Reading a Binder Against a DUF370 Domain, One Mutation at a Time

The target is a DUF370 domain-containing protein from Bacilli. The binder covers a surface with a greasy middle and a polar, largely positively charged rim: an exposed strand edge, the helices on either side of it, and nearby loops. What this handout calls better or worse binding is a computational prediction, and the structures are computed too; nothing here is measured.

Target sequence: MFIHLGGDTVVSLKDVIVILNFDLDGHLTVTQEFLAYCQSKRQVVYISEETPKTVIVTKDKVYYSPISSITLKRRAMLTPGFENGIEINGD
Starting binder, 92 residues: GNEEEYSELIDVLTKLIDELQKSEDKDEEIKDAIEILKVILKLLKENGSSVAVFVSARTFKKILKKASPEGQKLFDKFIKLMEKFAFIIEEQ

Backbone model:
């Protein structure tokens, strides 16, 4: 089951750990430290040259996506993977 | 209402991090999970209900299979509370 992060990039939903909103106005000092930590252990992938809106963390990679975190959540819930209560099973 | 449940979410997440830290020296995946959870905790505390944080319950649970039974119970409770705020990208 895959989620589209923008451009030509898709990831397996089973590999996603967390999706974080990148554009928090808190002048992301904590987020900068966290991003540095993630990048020290992971391959960095920028989806586009646009300013990122969302950080997607997997075991092996950190993706910077121009697509909002709410939009990505909506895509994950609509992906054909037979989520509980979604159209695919009729529950 | 919502502020009481949000306070419970913060409390449960804090306890989860504390429990996982008891075994972090044993496993790099647990250590990594702790750092991610710490950022989630900070974002939830600083931004209230306006935070857009989404957690994969299935993927986190896979990592936390190595945690103590208490850690796994706290994680399950954390996920249930996150579901109330629509912070989850997967269901069980």
């Amino acid at each position: 089951m895959f989620i589209h992060l923008g451009g030509d990039t898709v990831v397996s939903l089973k590999d996603v750990i967390v999706i974080l909103n990148f554009d928090l106005d808190g002048h992301l000092t904590v987020t900068q430290e966290f991003l540095a930590y993630c990048q020290s252990k992971r391959q960095v992938v920028y989806i586009s040259e646009e300013t990122p809106k969302t950080v997607i963390v997997t075991k092996d990679k950190v993706y910077y996506s121009p697509i909002s975190s709410i939009t990505l959540k909506r895509r994950a819930m609509l992906t054909p993977g037979f989520e509980n209560g979604i159209e695919i099973n009729g529950d | 209402g919502n502020e009481e449940e949000y306070s419970e979410l913060i409390d449960v997440l804090t306890k989860l991090i504390d429990e996982l830290q008891k075994s972090e020296d044993k496993d790099e995946e647990i250590k990594d999970a702790i750092e991610i959870l710490k950022v989630i905790l900070k974002l939830l505390k600083e931004n209230g209900s306006s935070v857009a944080v989404f957690v994969s319950a299935r993927t986190f649970k896979k990592i936390l299979k190595k945690a103590s039974p208490e850690g796994q119970k706290l994680f399950d409770k954390f996920i249930k509370l996150m579901e109330k705020f629509a912070f989850i990208i997967e269901e069980q």

On the target, the strand from Ile17 to Asn21 forms the middle. Phe34, Tyr37 and Lys41 lie on one helix beside it, and Ser69, Ile70 and Lys73 on another. The binder's only strand, around residues 52 to 56, pairs with the target strand through backbone hydrogen bonds. Its helix 2 lies over Phe34 and Tyr37, with Glu28, Glu29 and Asp32 forming salt bridges to Lys41, Lys59 and Arg42. Helix 3 and the C-terminal loop complete the contact. Each candidate below changes the parent, meaning the best design so far.

1. Q: Evaluate Ala86Leu, in the binder's C-terminal loop: better binder, worse binder, or equivalent?
A: Worse binder, by prediction, so the parent stays. In the parent, the backbone of Ala86 hydrogen-bonds to target Lys73. Leu86 has no steady contact, the modelled pose shifts, and the binder strand loses its Ala52 pairing with Asn21 and the contacts of Phe54 with Ser69 and Lys73. Perhaps the bulkier side chain does not fit where the small alanine did.

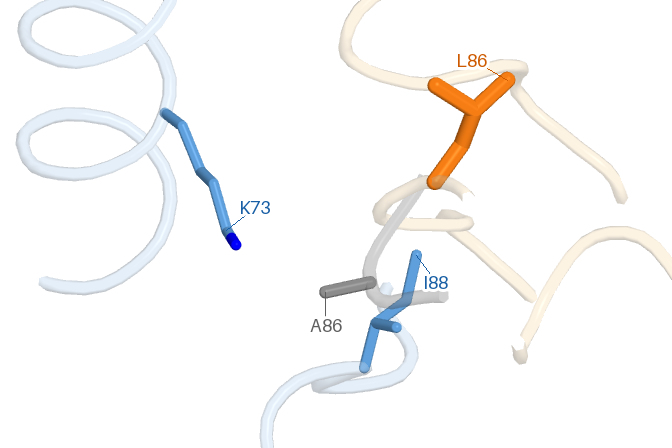
Close-up of Ala86Leu with target residues Lys73 and Ile88; the old side chain is gray, the new one orange and the target blue. Here and below, any dashes link polar atoms that lie close in one sampled model; the text follows the consensus of the predictions, so the two can differ.

2. Q: Would the Asp32Phe variant, changed on helix 2, outcompete the parent for the target?
A: Plausibly not; the two look evenly matched in the prediction, and the parent is kept. Asp32 hydrogen-bonds to target Tyr37 and forms a salt bridge with Arg42. Phe32 gives up both and lies against Tyr37, Arg42 and Val57 instead, while the neighboring Glu29 loses its salt bridge to Lys59. The new aromatic contact may roughly repay the lost charge pairing.

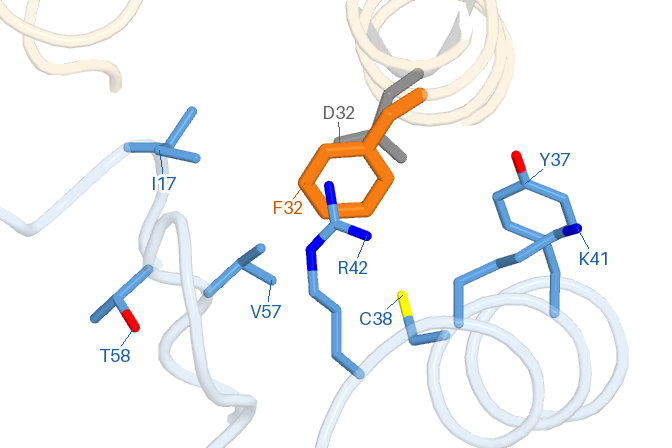
Close-up of Asp32Phe with target residues including Tyr37, Arg42 and Val57.

3. Q: Tell me whether Lys31Tyr/Glu35Val/Ile36Val/Ile89Pro, three mutations on helix 2 and one in the C-terminal loop, leaves the binder binding the target better or worse than the parent.
A: Much worse, as predicted, and the parent stays. In the parent, Ile36 fills space against target Ile17, Val18 and Phe34, Glu35 rests on Tyr37, Ile89 touches Ile19, and Lys31 only grazes Tyr37. For the variant, the model cannot place any of the four new residues reliably. Trimming Ile36 to a smaller valine may cost greasy contact, but the four mutations arrive together and their shares cannot be separated.

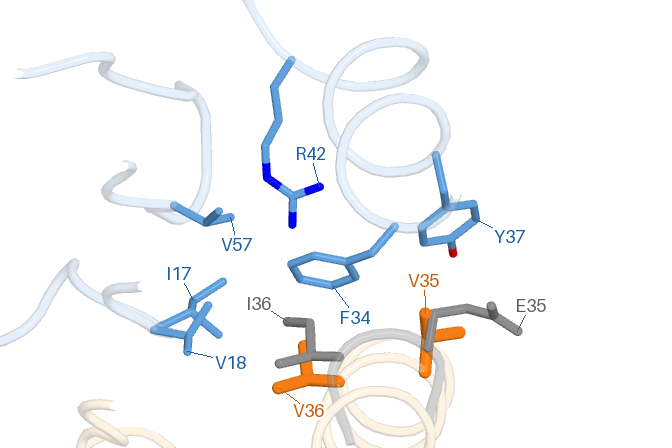
Close-up of Ile36Val and Glu35Val with target residues including Ile17, Val18, Phe34 and Tyr37.

4. Q: Does Glu35Leu, on helix 2, disrupt the binder's association with the target?
A: Yes, association is predicted to be strongly disrupted, and the parent is unchanged. Glu35 lies against the target's Tyr37. With Leu35 the model settles on no dependable arrangement, so there are no new contacts to compare. One possible reason is that this position prefers a charged side chain to a greasy one.

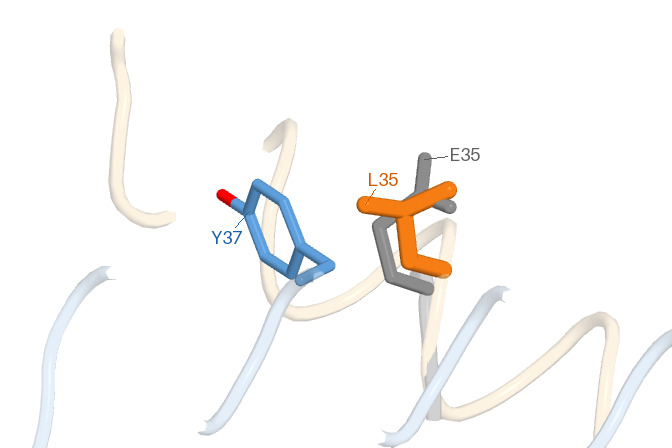
Close-up of Glu35Leu with target residue Tyr37.

5. Q: Can you tell me, please, whether binding to the target gets worse or better with the Ala52Gln variant, changed on the binder's strand?
A: Better, most likely, according to the prediction, and this variant becomes the new parent. Ala52 offers only its backbone, paired with target Asn21. Gln52 keeps that pairing, and its longer side chain also reaches Asn21 and Ile70 and hydrogen-bonds to Ser69. The added polar contact with Ser69 probably helps.

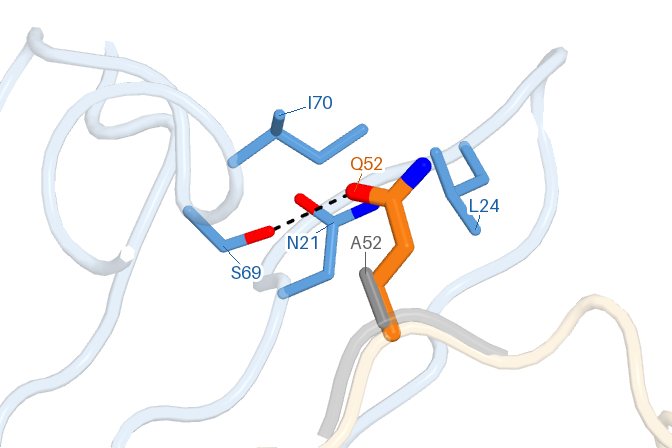
Close-up of Ala52Gln with target residues Asn21, Leu24, Ser69 and Ile70.

6. Q: Is the Leu43Gln/Gln52Glu/Thr59Asn/Phe60Leu variant, with mutations on helix 2, the strand and helix 3, a stronger binder?
A: No, it is expected to bind about as well, and the parent stays. Leu43 only brushes target Leu20 and Val30; Gln43 hydrogen-bonds to Thr29 and to the backbone of Asn21. Glu52 still hydrogen-bonds to Ser69 but loses the backbone pairing with Asn21. Asn59 keeps the hydrogen bonds to the backbone of Lys14 and Val16, though it no longer touches Val16 by packing, and Leu60 still covers Ile17. Gains and losses may simply cancel, and no single mutation can be judged here.

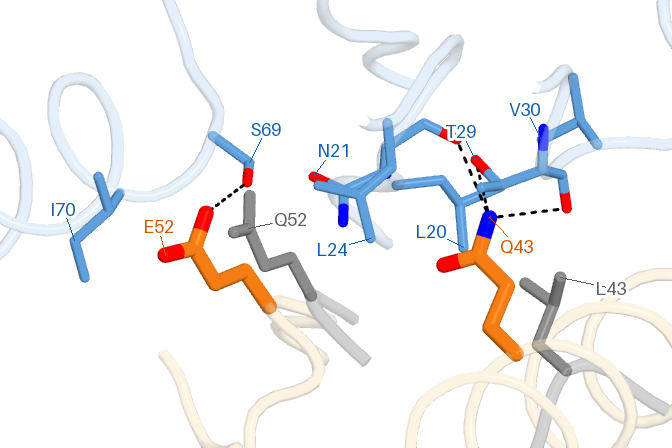
Close-up of Gln52Glu and Leu43Gln with target residues including Asn21, Thr29, Ser69 and Ile70.

7. Q: Evaluate Glu29Pro/Glu35Arg/Phe54Lys/Glu90Lys, two mutations on helix 2, one on the strand and one in the C-terminal loop: better binder, worse binder, or equivalent?
A: A far worse binder, by prediction; the parent is kept. Phe54 covers target Ile19, Ser69, Ile70 and Lys73, whereas Lys54 retains only its backbone pairing with Ile19. Pro29 loses a faint touch on Lys59, Arg35 still rests on Tyr37, and Lys90 moves from the edge of Ala76 and Met77 to Ile88. Gln52 also loses Ile70, and Ala86 its bond to Lys73. A positive charge close to Lys73 is a likely problem, though the other mutations may share the blame.

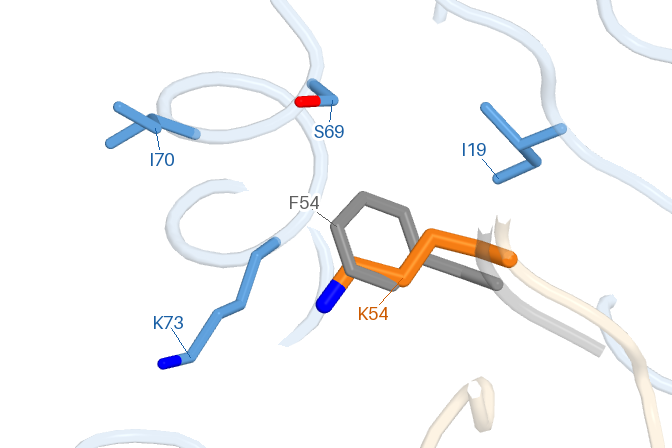
Close-up of Phe54Lys with target residues Ile19, Ser69, Ile70 and Lys73.

8. Q: Would the Gln52Ile variant, changed on the strand, outcompete the parent for the target?
A: No, plausibly it would lose by a wide margin, so the parent remains. Gln52 pairs with target Asn21, touches Ile70 and hydrogen-bonds to Ser69. Ile52 does none of this and sits on Leu20 instead. The pose shifts: Val51 and Val53 take over the strand pairing, and Phe54 comes away from Ser69 and Ile70. Isoleucine's side chain cannot hydrogen-bond to Ser69, which may be part of the cost.

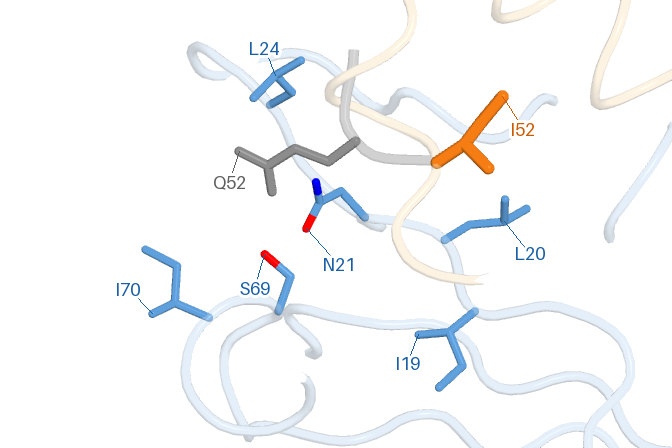
Close-up of Gln52Ile with target residues including Leu20, Asn21, Ser69 and Ile70.

9. Q: Tell me whether Glu29Trp/Val39Tyr/Leu43Glu/Gln52His, three mutations on helix 2 and one on the strand, leaves the binder binding the target better or worse than the parent.
A: Much worse, the prediction says, and the parent stays. Trp29 leans on target Lys59, and Tyr39 spreads from Phe34 to Leu20 and Val30 as well. Glu43 trades its light touch on Leu20 and Val30 for one on Thr31. His52 keeps the pairing with Asn21 but loses Ser69 and Ile70. The pose shifts, and Phe54 also leaves Ile70. Larger side chains on helix 2 may push the binder out of place, but the set cannot show which mutation matters most.

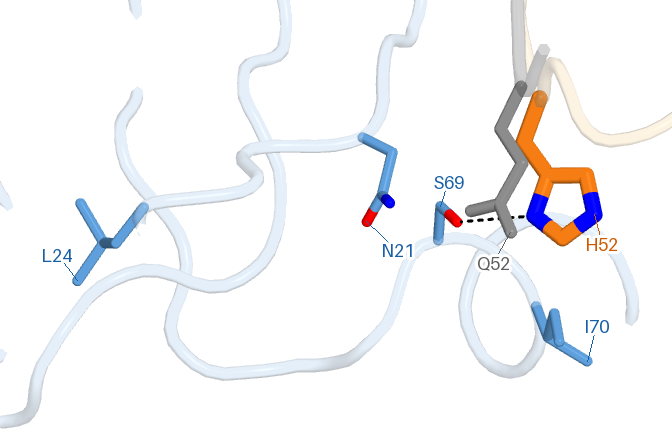
Close-up of Gln52His with target residues Asn21, Leu24, Ser69 and Ile70.

10. Q: Does Val39Trp, on helix 2, disrupt the binder's association with the target?
A: Yes, association is predicted to be disrupted, and the parent is retained. Val39 nestles against target Phe34. Trp39 reaches further, to Val18, Leu20, Thr31 and Phe34, yet the pose shifts: Gln52 and Phe54 both lose Ile70, and Val53 loses Leu20. The tryptophan is probably too large here, gaining its own contacts at the strand's expense.

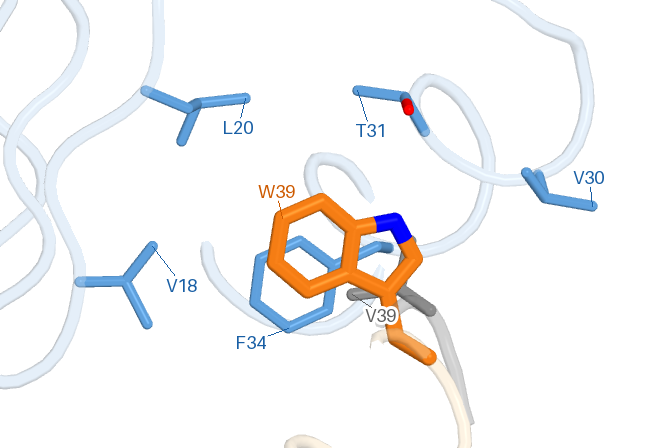
Close-up of Val39Trp with target residues including Val18, Leu20, Thr31 and Phe34.

11. Q: Can you tell me, please, whether binding to the target gets worse or better with Glu35Leu, tried again on helix 2 now that the parent carries Gln52?
A: Much worse, most likely, by the same kind of prediction, and the parent stands. This time the model does place the leucine, and it touches target Tyr37 just as Glu35 does. The listed contacts therefore do not explain the loss. The missing negative charge is one candidate reason.

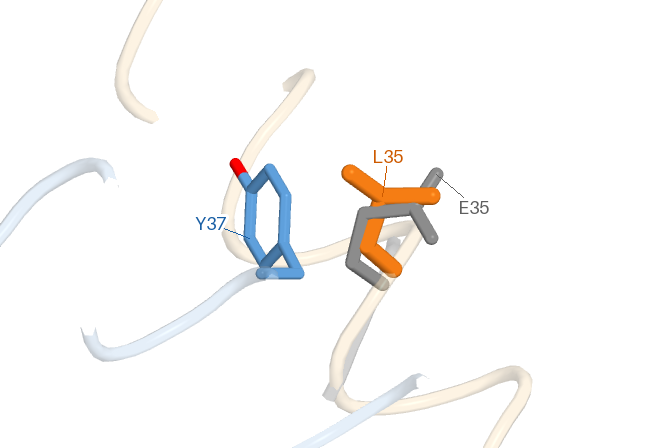
Close-up of Glu35Leu with target residue Tyr37.

12. Q: Is the Leu43Met variant, changed on helix 2, a stronger binder?
A: Yes, it is predicted to be stronger, and it becomes the new parent. Leu43 only skims target Leu20 and Val30, while Met43 settles properly against both and adds Thr29. On helix 3, Ile63 also gains contact with Ile17. Methionine's long, flexible, greasy side chain seems to suit this patch.

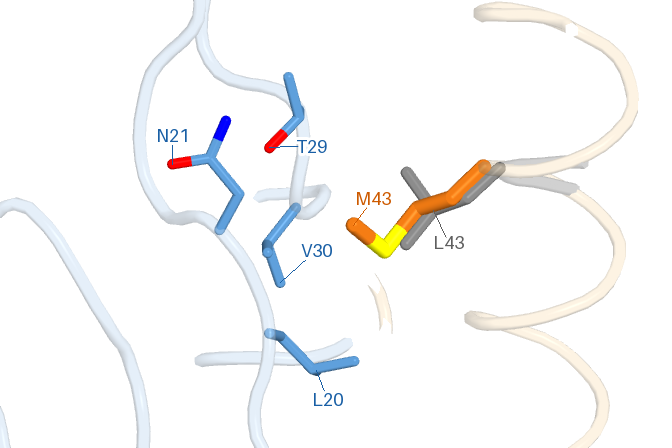
Close-up of Leu43Met with target residues Leu20, Asn21, Thr29 and Val30.

13. Q: Evaluate Ser56Asn, on the strand: better binder, worse binder, or equivalent?
A: Equivalent, by prediction, so the parent is not replaced. Ser56 pairs with target Ile17, and its side chain hydrogen-bonds to the backbone of Val16. Asn56 preserves all of that and adds a bond to the backbone of Leu13, while Asn47 gains contact with Thr29. The contacts alone would suggest a gain, and they do not explain why none is predicted.

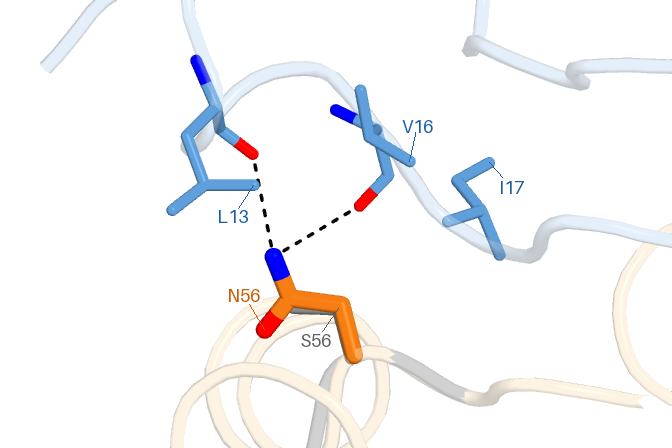
Close-up of Ser56Asn with target residues Leu13, Val16 and Ile17.

14. Q: Would the Glu29Ala/Glu35Lys/Gln72Lys/Ala86Gly variant, changed on helix 2, helix 4 and the C-terminal loop, outcompete the parent for the target?
A: Plausibly not; the prediction has them evenly matched, and the parent stays. Ala29 gives up the salt bridge to target Lys59. Lys35 still rests on Tyr37, Gly86 still hydrogen-bonds to Lys73 through its backbone, and residue 72 has no steady contact before or after. Most of the interface survives, which may be why the set is tolerated.

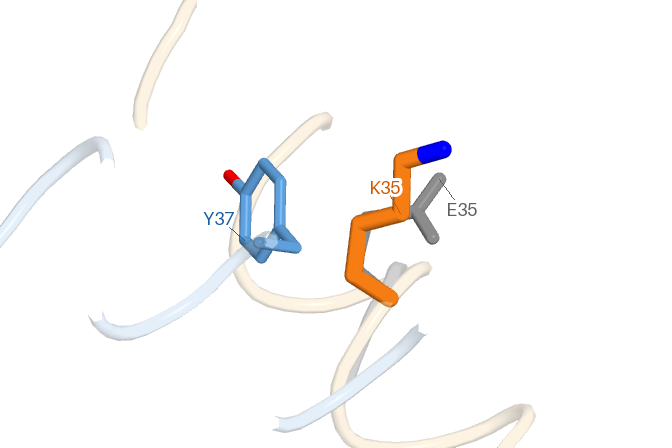
Close-up of Glu35Lys with target residue Tyr37.

15. Q: Tell me whether Phe54Tyr/Ser56Asn/Thr59Val/Ala86Gln, two mutations on the strand, one on helix 3 and one in the C-terminal loop, leaves the binder binding the target better or worse than the parent.
A: Better, as predicted, and all four mutations carry forward in the new parent. Tyr54 keeps its pairing with target Ile19 and its contacts with Ser69 and Lys73, losing only Ile70. Asn56 adds the bond to the backbone of Leu13. Val59 swaps hydrogen bonds to the backbone of Lys14 and Val16 for greasy contact with Lys14, Val16 and Ile17. Gln86 keeps the backbone bond to Lys73. Valine's fit against this greasy patch may help, but the gain belongs to the set.

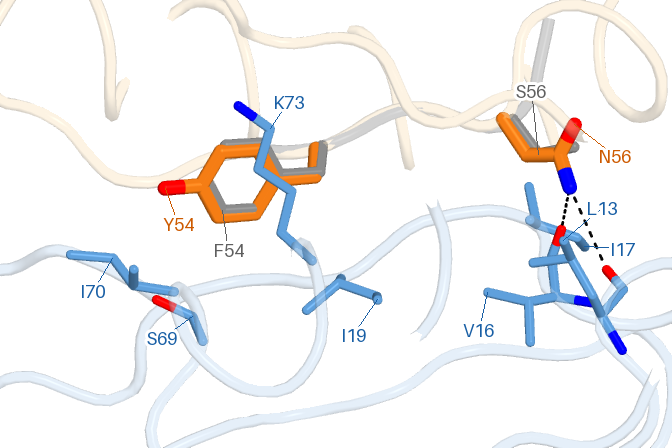
Close-up of Phe54Tyr and Ser56Asn with target residues including Leu13, Val16, Ile19 and Lys73.

16. Q: Does Asn56Trp, on the strand, disrupt the binder's association with the target?
A: Yes, association is predicted to be severely disrupted, and the parent is kept. Trp56 still pairs with target Ile17 and hydrogen-bonds to the backbone of Leu13, but its side chain loses the bond to the backbone of Val16 and the contact with Ile17. The pose shifts, and Ile63 also leaves Ile17. Tryptophan is probably too bulky for this spot.

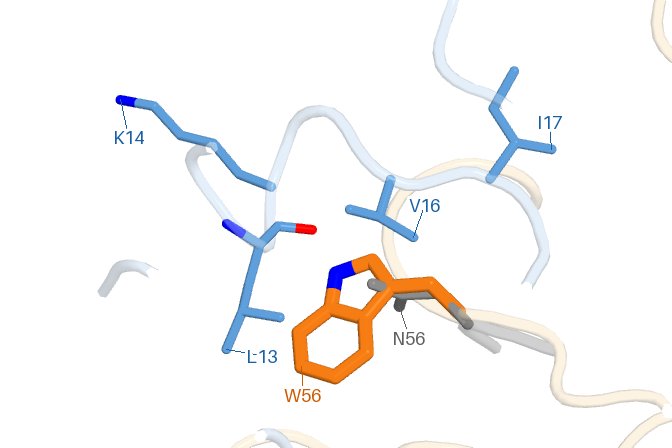
Close-up of Asn56Trp with target residues Leu13, Lys14, Val16 and Ile17.

The overall best is the parent left standing, which carries Leu43Met, Ala52Gln, Phe54Tyr, Ser56Asn, Thr59Val and Ala86Gln. It is predicted to bind far better than the starting design.

Final binder: GNEEEYSELIDVLTKLIDELQKSEDKDEEIKDAIEILKVILKMLKENGSSVQVYVNARVFKKILKKASPEGQKLFDKFIKLMEKFQFIIEEQ

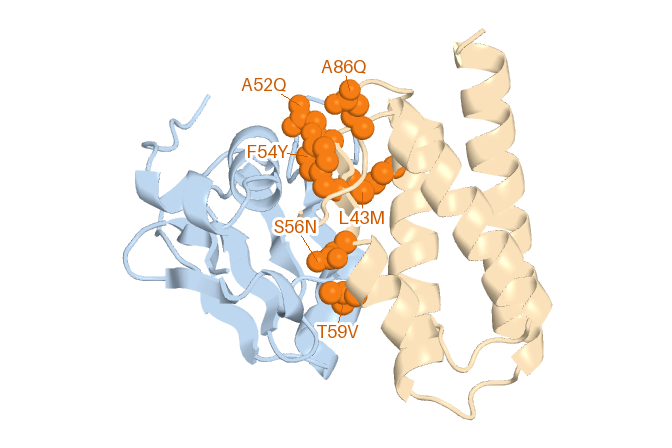
The whole final complex, target pale blue and binder pale orange, with side chains that differ from the start as orange spheres.

What this target wants from a binder

The predictions favor a strand that stays paired with target residues Ile17, Ile19 and Asn21. At position 52 they favor glutamine, which reaches Ser69; isoleucine does badly, and histidine falls within a losing set. Position 54 appears to want an aromatic side chain, since lysine appears only in a losing set. Position 56 suits a small polar residue, serine or asparagine, and not tryptophan.

On helix 2, the predictions favor methionine at 43 and a compact valine at 39, where tryptophan hurts. Position 35 should avoid leucine; glutamate works, and lysine is tolerated within a set. Acidic residues at 28, 29 and 32 match the target's Lys41, Lys59 and Arg42, yet Asp32 can become phenylalanine without predicted loss, and Glu29 can become alanine within a neutral set.

On helix 3, valine at 59 belongs to a winning set, though its own share is unknown. In the C-terminal loop, position 86 should keep its backbone bond to Lys73: leucine loses it, while glycine and glutamine keep it. Above all, the predictions warn against bulk that gains contacts locally but shifts the whole pose.